Mutating an antibody Fv against a DUF3572 family protein

The starting design is an antibody Fv whose heavy and light variable domains sit against the helices and loops of a DUF3572 family protein from Sphingomonadales. All structures, and all gains, losses and ties in binding, are computed estimates rather than measurements.

Target: MTIPIRESSGPEAKTVALMALSWVLQDEDRAQRLLSLTGLEPDHLRHALGDPAVLASILDFLANHERDLLSASEALDLSPDIIVAARNRLAPPPDEM

Starting design: VH: QVQLQESGPGLVKPSETLSLTCTVSGFSVTSGLWHWVRQAPGKGLEWLGVIGIFGFTNYNTPFTSRLTISVDTSKNQFSLKLSSVTAADTAVYYCARMRGTYFDHWGQGTLVTVSS VL: EIVLTQSPDFQSVTPKEKVTITCRASQSVEKFLHWYQQKPDQSPKLLIKHASTLLSGIPSRFSGSGSGTDFTLTINSLEAEDAATYYCQQGGSSPLTFGQGTKLEIK

Co-folded model of the target and the binder:
């Protein structure tokens, strides 16, 4: 049985991920850590932003590092809960896709 | 200070392409979400679309076949092209920056009239 | 698409009186509801973000409340300079949408 998905439960998840990515890339140290941990290359990333898994990995980077998550939350004017919820919407459980 | 300024022709003939440019100063166009919003004379505000990092775009459904938003990083600008215009496309066109889920900066707007 | 319906469409108001404008969303937008002021021949100006957070530099006579589907903008003591059209905007779902506007005039 598929659990119903609410139509409006916060900002659109891909928009949150794109805002997060823009913020991460403004700082060289954060950018290097994101690229190193995810294995993403800048040129590849340009073509991969349509993939929910890529967007989720960007948000995973923030969700797994509390200081970055809190800093992103302040910079983006979005609560940490909204950022984590966006990650979860982009990376649903296996077999339900 | 972030500032946005629309520019482009104020008169466009029916069936042609409306083309506008927003010049951004005080902030890098590569680091934000940049929107176009329009307002027909005497009417309300209508969201057209957004462009983000690496040229990612999302367009309001009625415009998906006619609208192109693009960015020129060397000039710190983003642009709108709306093809096959009619009198219904006559409006003041605004560029705007998104923060969170709201627009914190707007250009001053430019009127585009579609007329023979 | 989330439709935002404002009330009233138009109101003529005496200075110093309290004004209340409502915005109703067709689906919950949580607190992602924002208010703008637009004076004639000007671009919109953000007044309130997230339903109730007043932007820096906006007079304290403006306030906002609500969450989910029902939102209110209040001007507690109207000034002549507050004559404008007011819009709500939701950021909870794509496409982004605006209310139809509420025009306030001074009697």
């Amino acid at each position: 049985m598929t659990i119903p998905i609410r139509e409006s439960s916060g900002p659109e998840a891909k928009t949150v991920a794109l805002m997060a990515l823009s913020w991460v890339l403004q700082d060289e140290d954060r950018a290097q850590r994101l690229l190193s941990l995810t294995g993403l290359e800048p040129d590849h990333l340009r073509h991969a932003l349509g993939d929910p898994a890529v967007l989720a990995s960007i948000l995973d980077f923030l969700a797994n590092h509390e200081r970055d998550l809190l800093s992103a939350s302040e910079a983006l004017d979005l609560s940490p809960d909204i950022i984590v919820a966006a990650r979860n919407r982009l990376a649903p459980p296996p077999d339900e896709m | 200070q972030v500032q946005l300024q629309e520019s482009g022709p104020g008169l466009v003939k029916p069936s042609e392409t409306l083309s506008l440019t927003c010049t951004v100063s005080g902030f890098s166009v590569t680091s934000g979400l940049w929107h176009w919003v329009r307002q027909a004379p005497g009417k309300g505000l209508e969201w057209l679309g957004v462009i983000g990092i690496f040229g990612f775009t999302n367009y309001n459904t009625p415009f998906t076949s006619r609208l192109t938003i693009s960015v020129d990083t060397s000039k710190n600008q983003f642009s709108l092209k709306l093809s096959s215009v009619t009198a219904a496309d006559t409006a003041v066109y605004y560029c705007a920056r998104m923060r969170g889920t709201y627009f914190d900066h707007w250009g001053q707007g430019t009127l585009v009239t579609v007329s023979s | 698409e989330i439709v935002l319906t404002q009330s009233p469409d138009f109101q003529s108001v005496t200075p110093k009186e309290k004004v209340t404008i409502t915005c109703r969303a067709s689906q919950s937008v949580e607190k992602f509801l924002h208010w703008y002021q637009q004076k004639p021949d000007q671009s919109p100006k953000l007044l309130i973000k997230h339903a109730s957070t007043l932007l820096s530099g906006i007079p304290s006579r403006f306030s906002g409340s609500g969450s989910g589907t029902d939102f209110t903008l209040t001007i507690n003591s109207l000034e002549a300079e507050d004559a404008a059209t007011y819009y709500c905007q939701q950021g909870g779902s794509s496409p982004l949408t605006f209310g139809q506007g509420t025009k306030l005039e001074i009697k």

Numbering is sequential along each chain and follows no antibody scheme. Heavy Leu33, Ile53, Phe54 and Phe56 cover a largely hydrophobic surface that includes target Leu18, Met19, Leu21, Leu25, Leu45 and Leu49. CDR-H3 runs along target Glu74 to Asp77, while CDR-L1 and CDR-L3 meet the target loop from Ser9 to Glu12. Each candidate is made from and compared with the reference, the best design so far.

The heavy Y102F candidate is built from the starting design, and it is predicted to be much the weaker binder. Heavy Tyr102, in CDR-H3, lies against target Asp77 and forms a hydrogen bond with it. Phenylalanine keeps the ring but lacks the hydroxyl, and the candidate has no reliable bound arrangement. This suggests that the hydroxyl is an important partner for the acidic residue. The tyrosine stays.

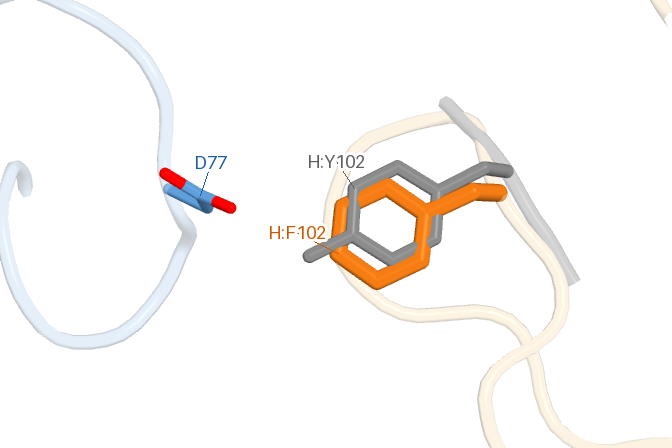
Heavy Y102F beside target Asp77, with the old side chain in gray, the new one in orange and the target in blue. Here and below, any dashes link polar atoms that lie close in one sampled model; only those that persist from model to model count as bonds in the text.

Judged by the prediction, heavy R99S and Y102I together with light V29L are a large loss for binding. In the reference, heavy Arg99 hydrogen-bonds to the backbone of target Glu74 and Ala75, whereas light Val29, in CDR-L1, has no lasting contact. Serine lacks arginine's reach, and isoleucine cannot replace the tyrosine's bond to target Asp77. Either could matter, but the complex is too uncertain to read, and the mutations are not tested separately. All are dropped.

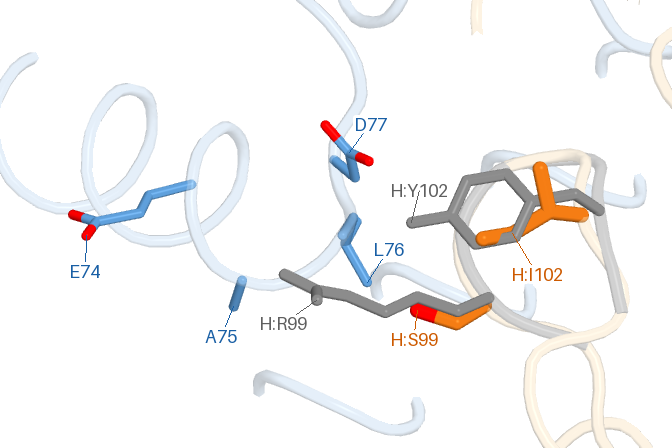
Heavy R99S and Y102I, laid onto the reference pose, with target Glu74, Ala75, Leu76 and Asp77.

What happens to predicted binding with light G91Y is that it falls steeply. Light Gly91, in CDR-L3, only grazes target Pro11. Tyrosine adds a large ring with a polar tip and restricts the backbone, but the candidate cannot be placed dependably on the target, so the cause remains open. Glycine is retained.

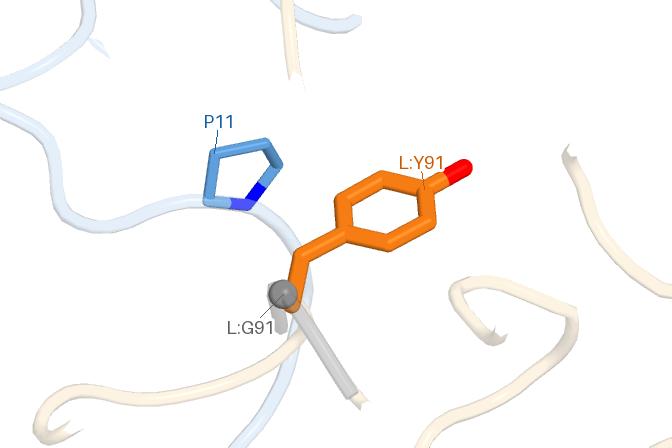
Light G91Y, laid onto the reference pose, with target Pro11.

Heavy G100L is expected to impair binding. Heavy Gly100 brings CDR-H3 close enough for a main-chain hydrogen bond with the backbone of target Leu76. With leucine, the way the Fv docks becomes uncertain. A plausible inference is that this close approach benefits from glycine's small size and flexibility. The reference stands.

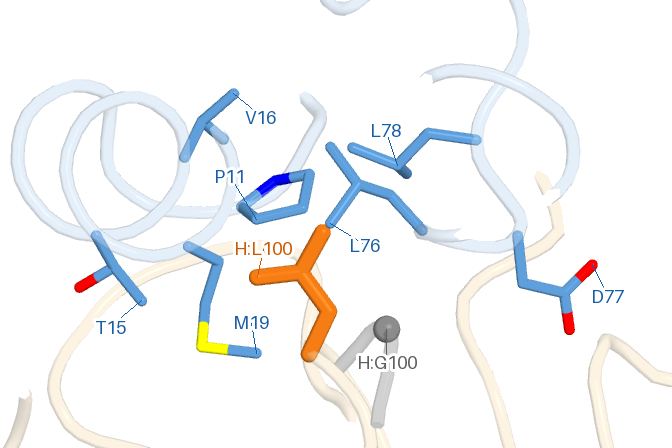
Heavy G100L among target Pro11, Thr15, Val16, Met19, Leu76, Asp77 and Leu78.

With light F32Q, the Fv is predicted to be on par with the reference. Light Phe32, in CDR-L1, rests against target Gly10, Pro11 and Ile82, while the polar glutamine keeps only a faint contact with Ile82. The contacts do not explain why losing this aromatic packing costs so little. A tie leaves the reference unchanged.

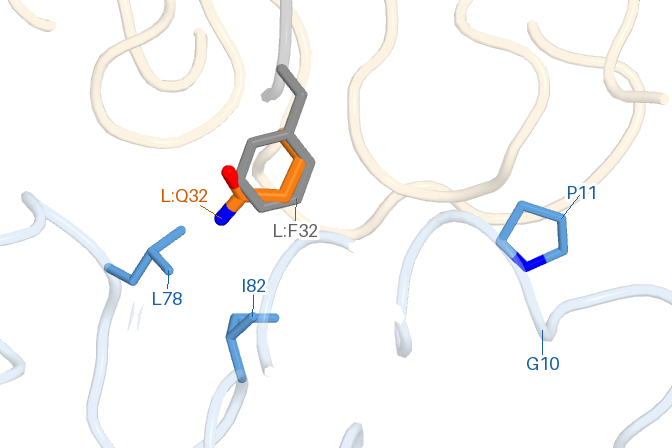
Light F32Q with target Gly10, Pro11, Leu78 and Ile82.

Think of light Q27L as a neutral mutation for modelled binding. This CDR-L1 glutamine brushes target Glu7 and Ser8, and leucine brushes target Arg6 instead. The position seems too peripheral for either a polar or a hydrophobic side chain to contribute much, and the mutation is not kept.

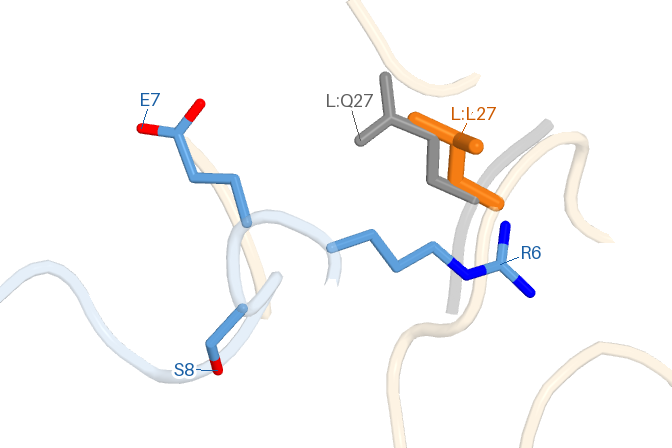
Light Q27L with target Arg6, Glu7 and Ser8.

The light G92L candidate, also built from the starting design, is predicted to be by far the stronger binder. Light Gly92, in CDR-L3, only skims target Ser8, Gly10, Pro11 and Glu12. Leucine packs against Gly10, and its main chain forms a hydrogen bond with that of Glu12. Elsewhere, heavy Arg99 gains contact with target Asp77. Leucine may both supply packing surface and steady the loop in a shape suited to backbone pairing. This candidate becomes the reference.

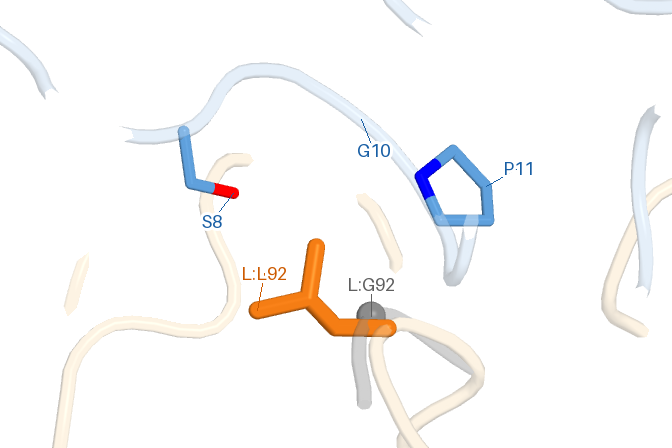
Light G92L with target Ser8, Gly10 and Pro11.

As modelled, heavy F54W and R99M combined with light G91F amount to no real change in binding. Heavy Phe54, in CDR-H2, contacts target Leu25, Leu45, Arg46 and Leu49, and the larger tryptophan keeps all but Leu49. Heavy Met99 gives up arginine's hydrogen bond to target Glu74 and lies against Leu76 and Asp77. Light Phe91 grazes target Pro11 and Thr15, so a ring can be accommodated there in this setting. Light Ser93 and Ser94 also gain contacts with target Glu12. Gains and losses may cancel, and none of these mutations is carried forward.

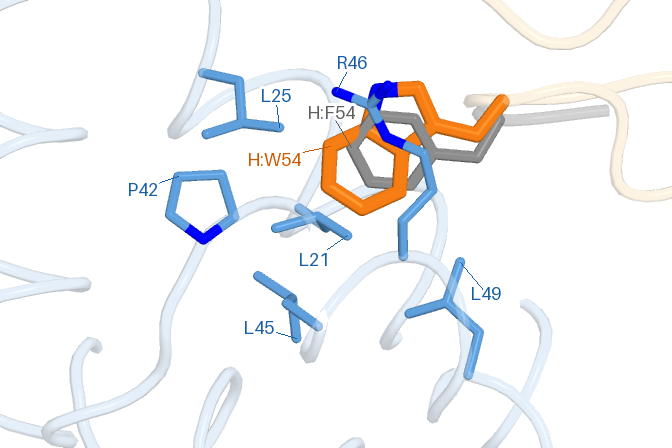
Heavy F54W with target Leu21, Leu25, Pro42, Leu45, Arg46 and Leu49.

With light G91N, computed binding goes down. Asparagine makes the same marginal contact with target Pro11 as glycine, so the contacts offer no explanation. Both single substitutions here fare worse, perhaps because their polar groups find no partner, while phenylalanine is tolerated in the company of other mutations. Glycine again stays.

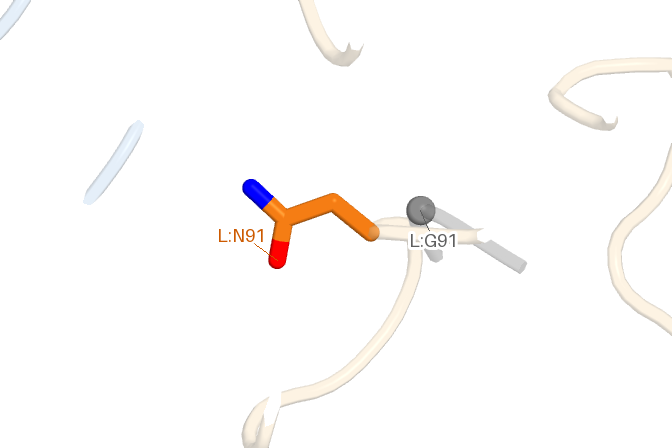
Light G91N, with no target residue near enough to be drawn.

Heavy S31N probably makes no difference to binding, according to the prediction. Heavy Ser31, in CDR-H1, rests on target Gln26 and has backbone hydrogen bonds to Ser22 and Gln26. Asparagine, also small and polar, keeps the packing without those bonds, which suggests that they add little here. Serine remains in the reference.

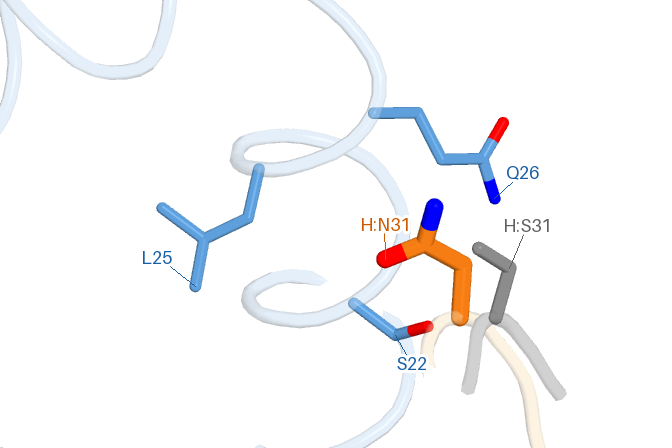
Heavy S31N with target Ser22, Leu25 and Gln26.

With heavy S31N, light E30R and light S94G together, the Fv is expected to be a poorer binder than the reference. Heavy Asn31 again keeps only its packing on target Gln26. In CDR-L1, light Glu30 contacts target Ser9 and hydrogen-bonds to the backbone of Gly10. Arginine reverses the charge and bonds to the backbone of Ser9 instead. Light Gly94 loses serine's slight contact with target Glu12. Elsewhere, light Leu92 reaches target Ser8, and heavy Phe54 loses target Leu25. Because S31N alone is neutral, suspicion falls on the light mutations, though neither is isolated. The set is discarded.

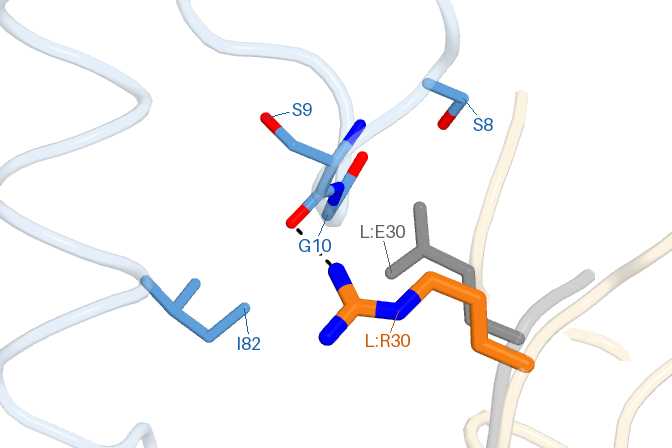
Light E30R with target Ser8, Ser9, Gly10 and Ile82.

Think of heavy M98Q as an upgrade to predicted binding. At this CDR-H3 position, methionine and glutamine both make only glancing contact with target Thr15 and Met19, and the mutation costs heavy Ser31 its backbone hydrogen bond to target Ser22. The contacts therefore do not account for the gain, although a polar amide of similar length might suit the loop better. This candidate is the new reference.

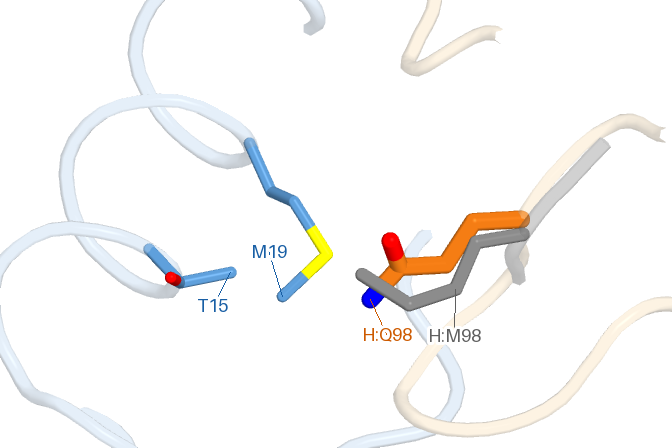
Heavy M98Q with target Thr15 and Met19.

The candidate with heavy G32H, light K49N and light S94T is built from that reference, and it is computed to be the stronger binder. Heavy His32, in CDR-H1, skims target Ser22 just as glycine does. In the framework, light Asn49 gives up lysine's salt bridge to target Asp77. In CDR-L3, where light Ser94 hardly reaches target Glu12, threonine packs against it and forms hydrogen bonds through both backbone and side chain. Heavy Thr30 also gains hydrogen bonds to target Gln26, while heavy Ile53 loses contact with target Ser22. Threonine's extra methyl group may help to position its hydroxyl, but the credit belongs to the set. All three mutations enter the reference.

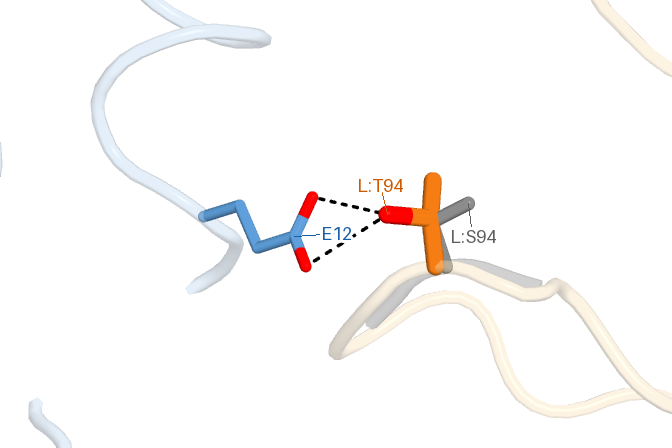
Light S94T with target Glu12.

By the computed estimate, heavy F56W is of no consequence for binding. Phenylalanine and tryptophan at this CDR-H2 position both lie against target Lys14 and Leu18. The larger ring finds no new partner and is not adopted.

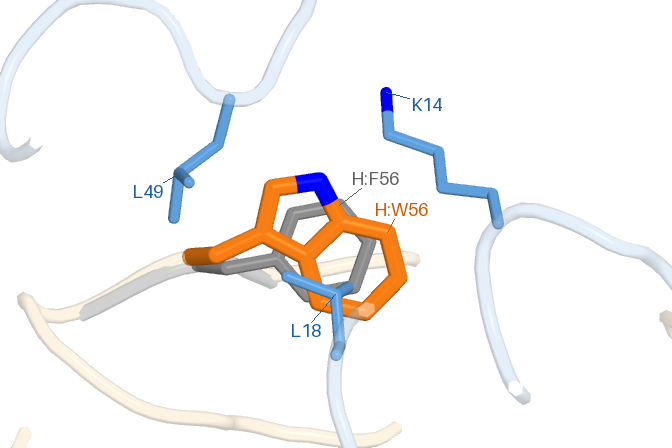
Heavy F56W with target Lys14, Leu18 and Leu49.

What happens to predicted binding with heavy F56Y is that it stays put. Tyrosine preserves phenylalanine's packing against target Lys14 and Leu18, and its hydroxyl adds no bond to the target. Any of these aromatic rings appears able to cover the leucine and the hydrocarbon stem of the lysine. Phenylalanine is kept.

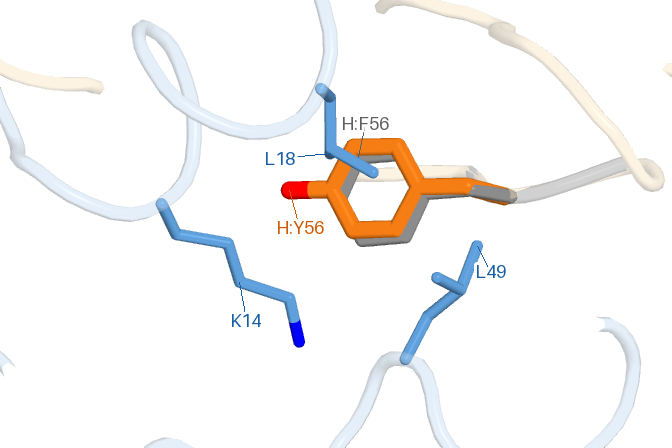
Heavy F56Y with target Lys14, Leu18 and Leu49.

The best design overall carries heavy G32H and M98Q with light K49N, G92L and S94T. It is predicted to bind far better than the starting design, and its interface is modelled with confidence.

Final design: VH: QVQLQESGPGLVKPSETLSLTCTVSGFSVTSHLWHWVRQAPGKGLEWLGVIGIFGFTNYNTPFTSRLTISVDTSKNQFSLKLSSVTAADTAVYYCARQRGTYFDHWGQGTLVTVSS VL: EIVLTQSPDFQSVTPKEKVTITCRASQSVEKFLHWYQQKPDQSPKLLINHASTLLSGIPSRFSGSGSGTDFTLTINSLEAEDAATYYCQQGLSTPLTFGQGTKLEIK

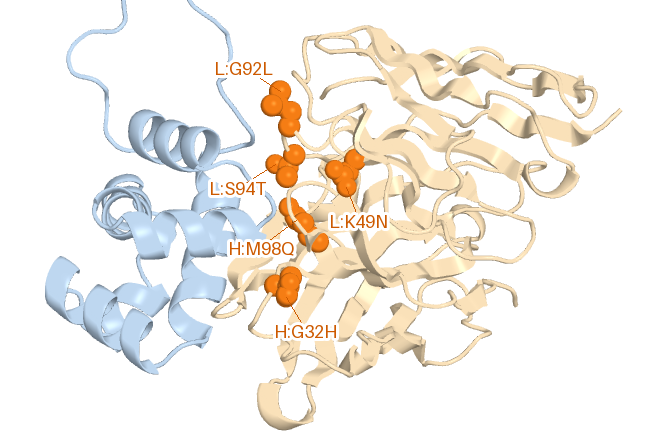
The whole final complex, with the target in pale blue, the Fv in pale orange and the side chains that differ from the start as orange spheres.

Against this target, the predictions favor a CDR-L3 that engages the loop from Gly10 to Glu12. Leucine at light 92 is the clearest single gain. Threonine at light 94 is favored as part of a set with heavy His32 and light Asn49, a combination in which the salt bridge to target Asp77 is dispensable. In CDR-H3, the predictions favor heavy Gln98, heavy Gly100 for backbone pairing with target Leu76, and heavy Tyr102 for its hydrogen bond to target Asp77. Aromatic rings at heavy 54 and 56 cover the target's leucine-rich surface, with latitude in the choice of ring at 56. The changes to avoid are removing the hydroxyl at heavy 102, placing a bulky leucine at heavy 100, putting tyrosine or asparagine at light 91, and combining light E30R and S94G with heavy S31N.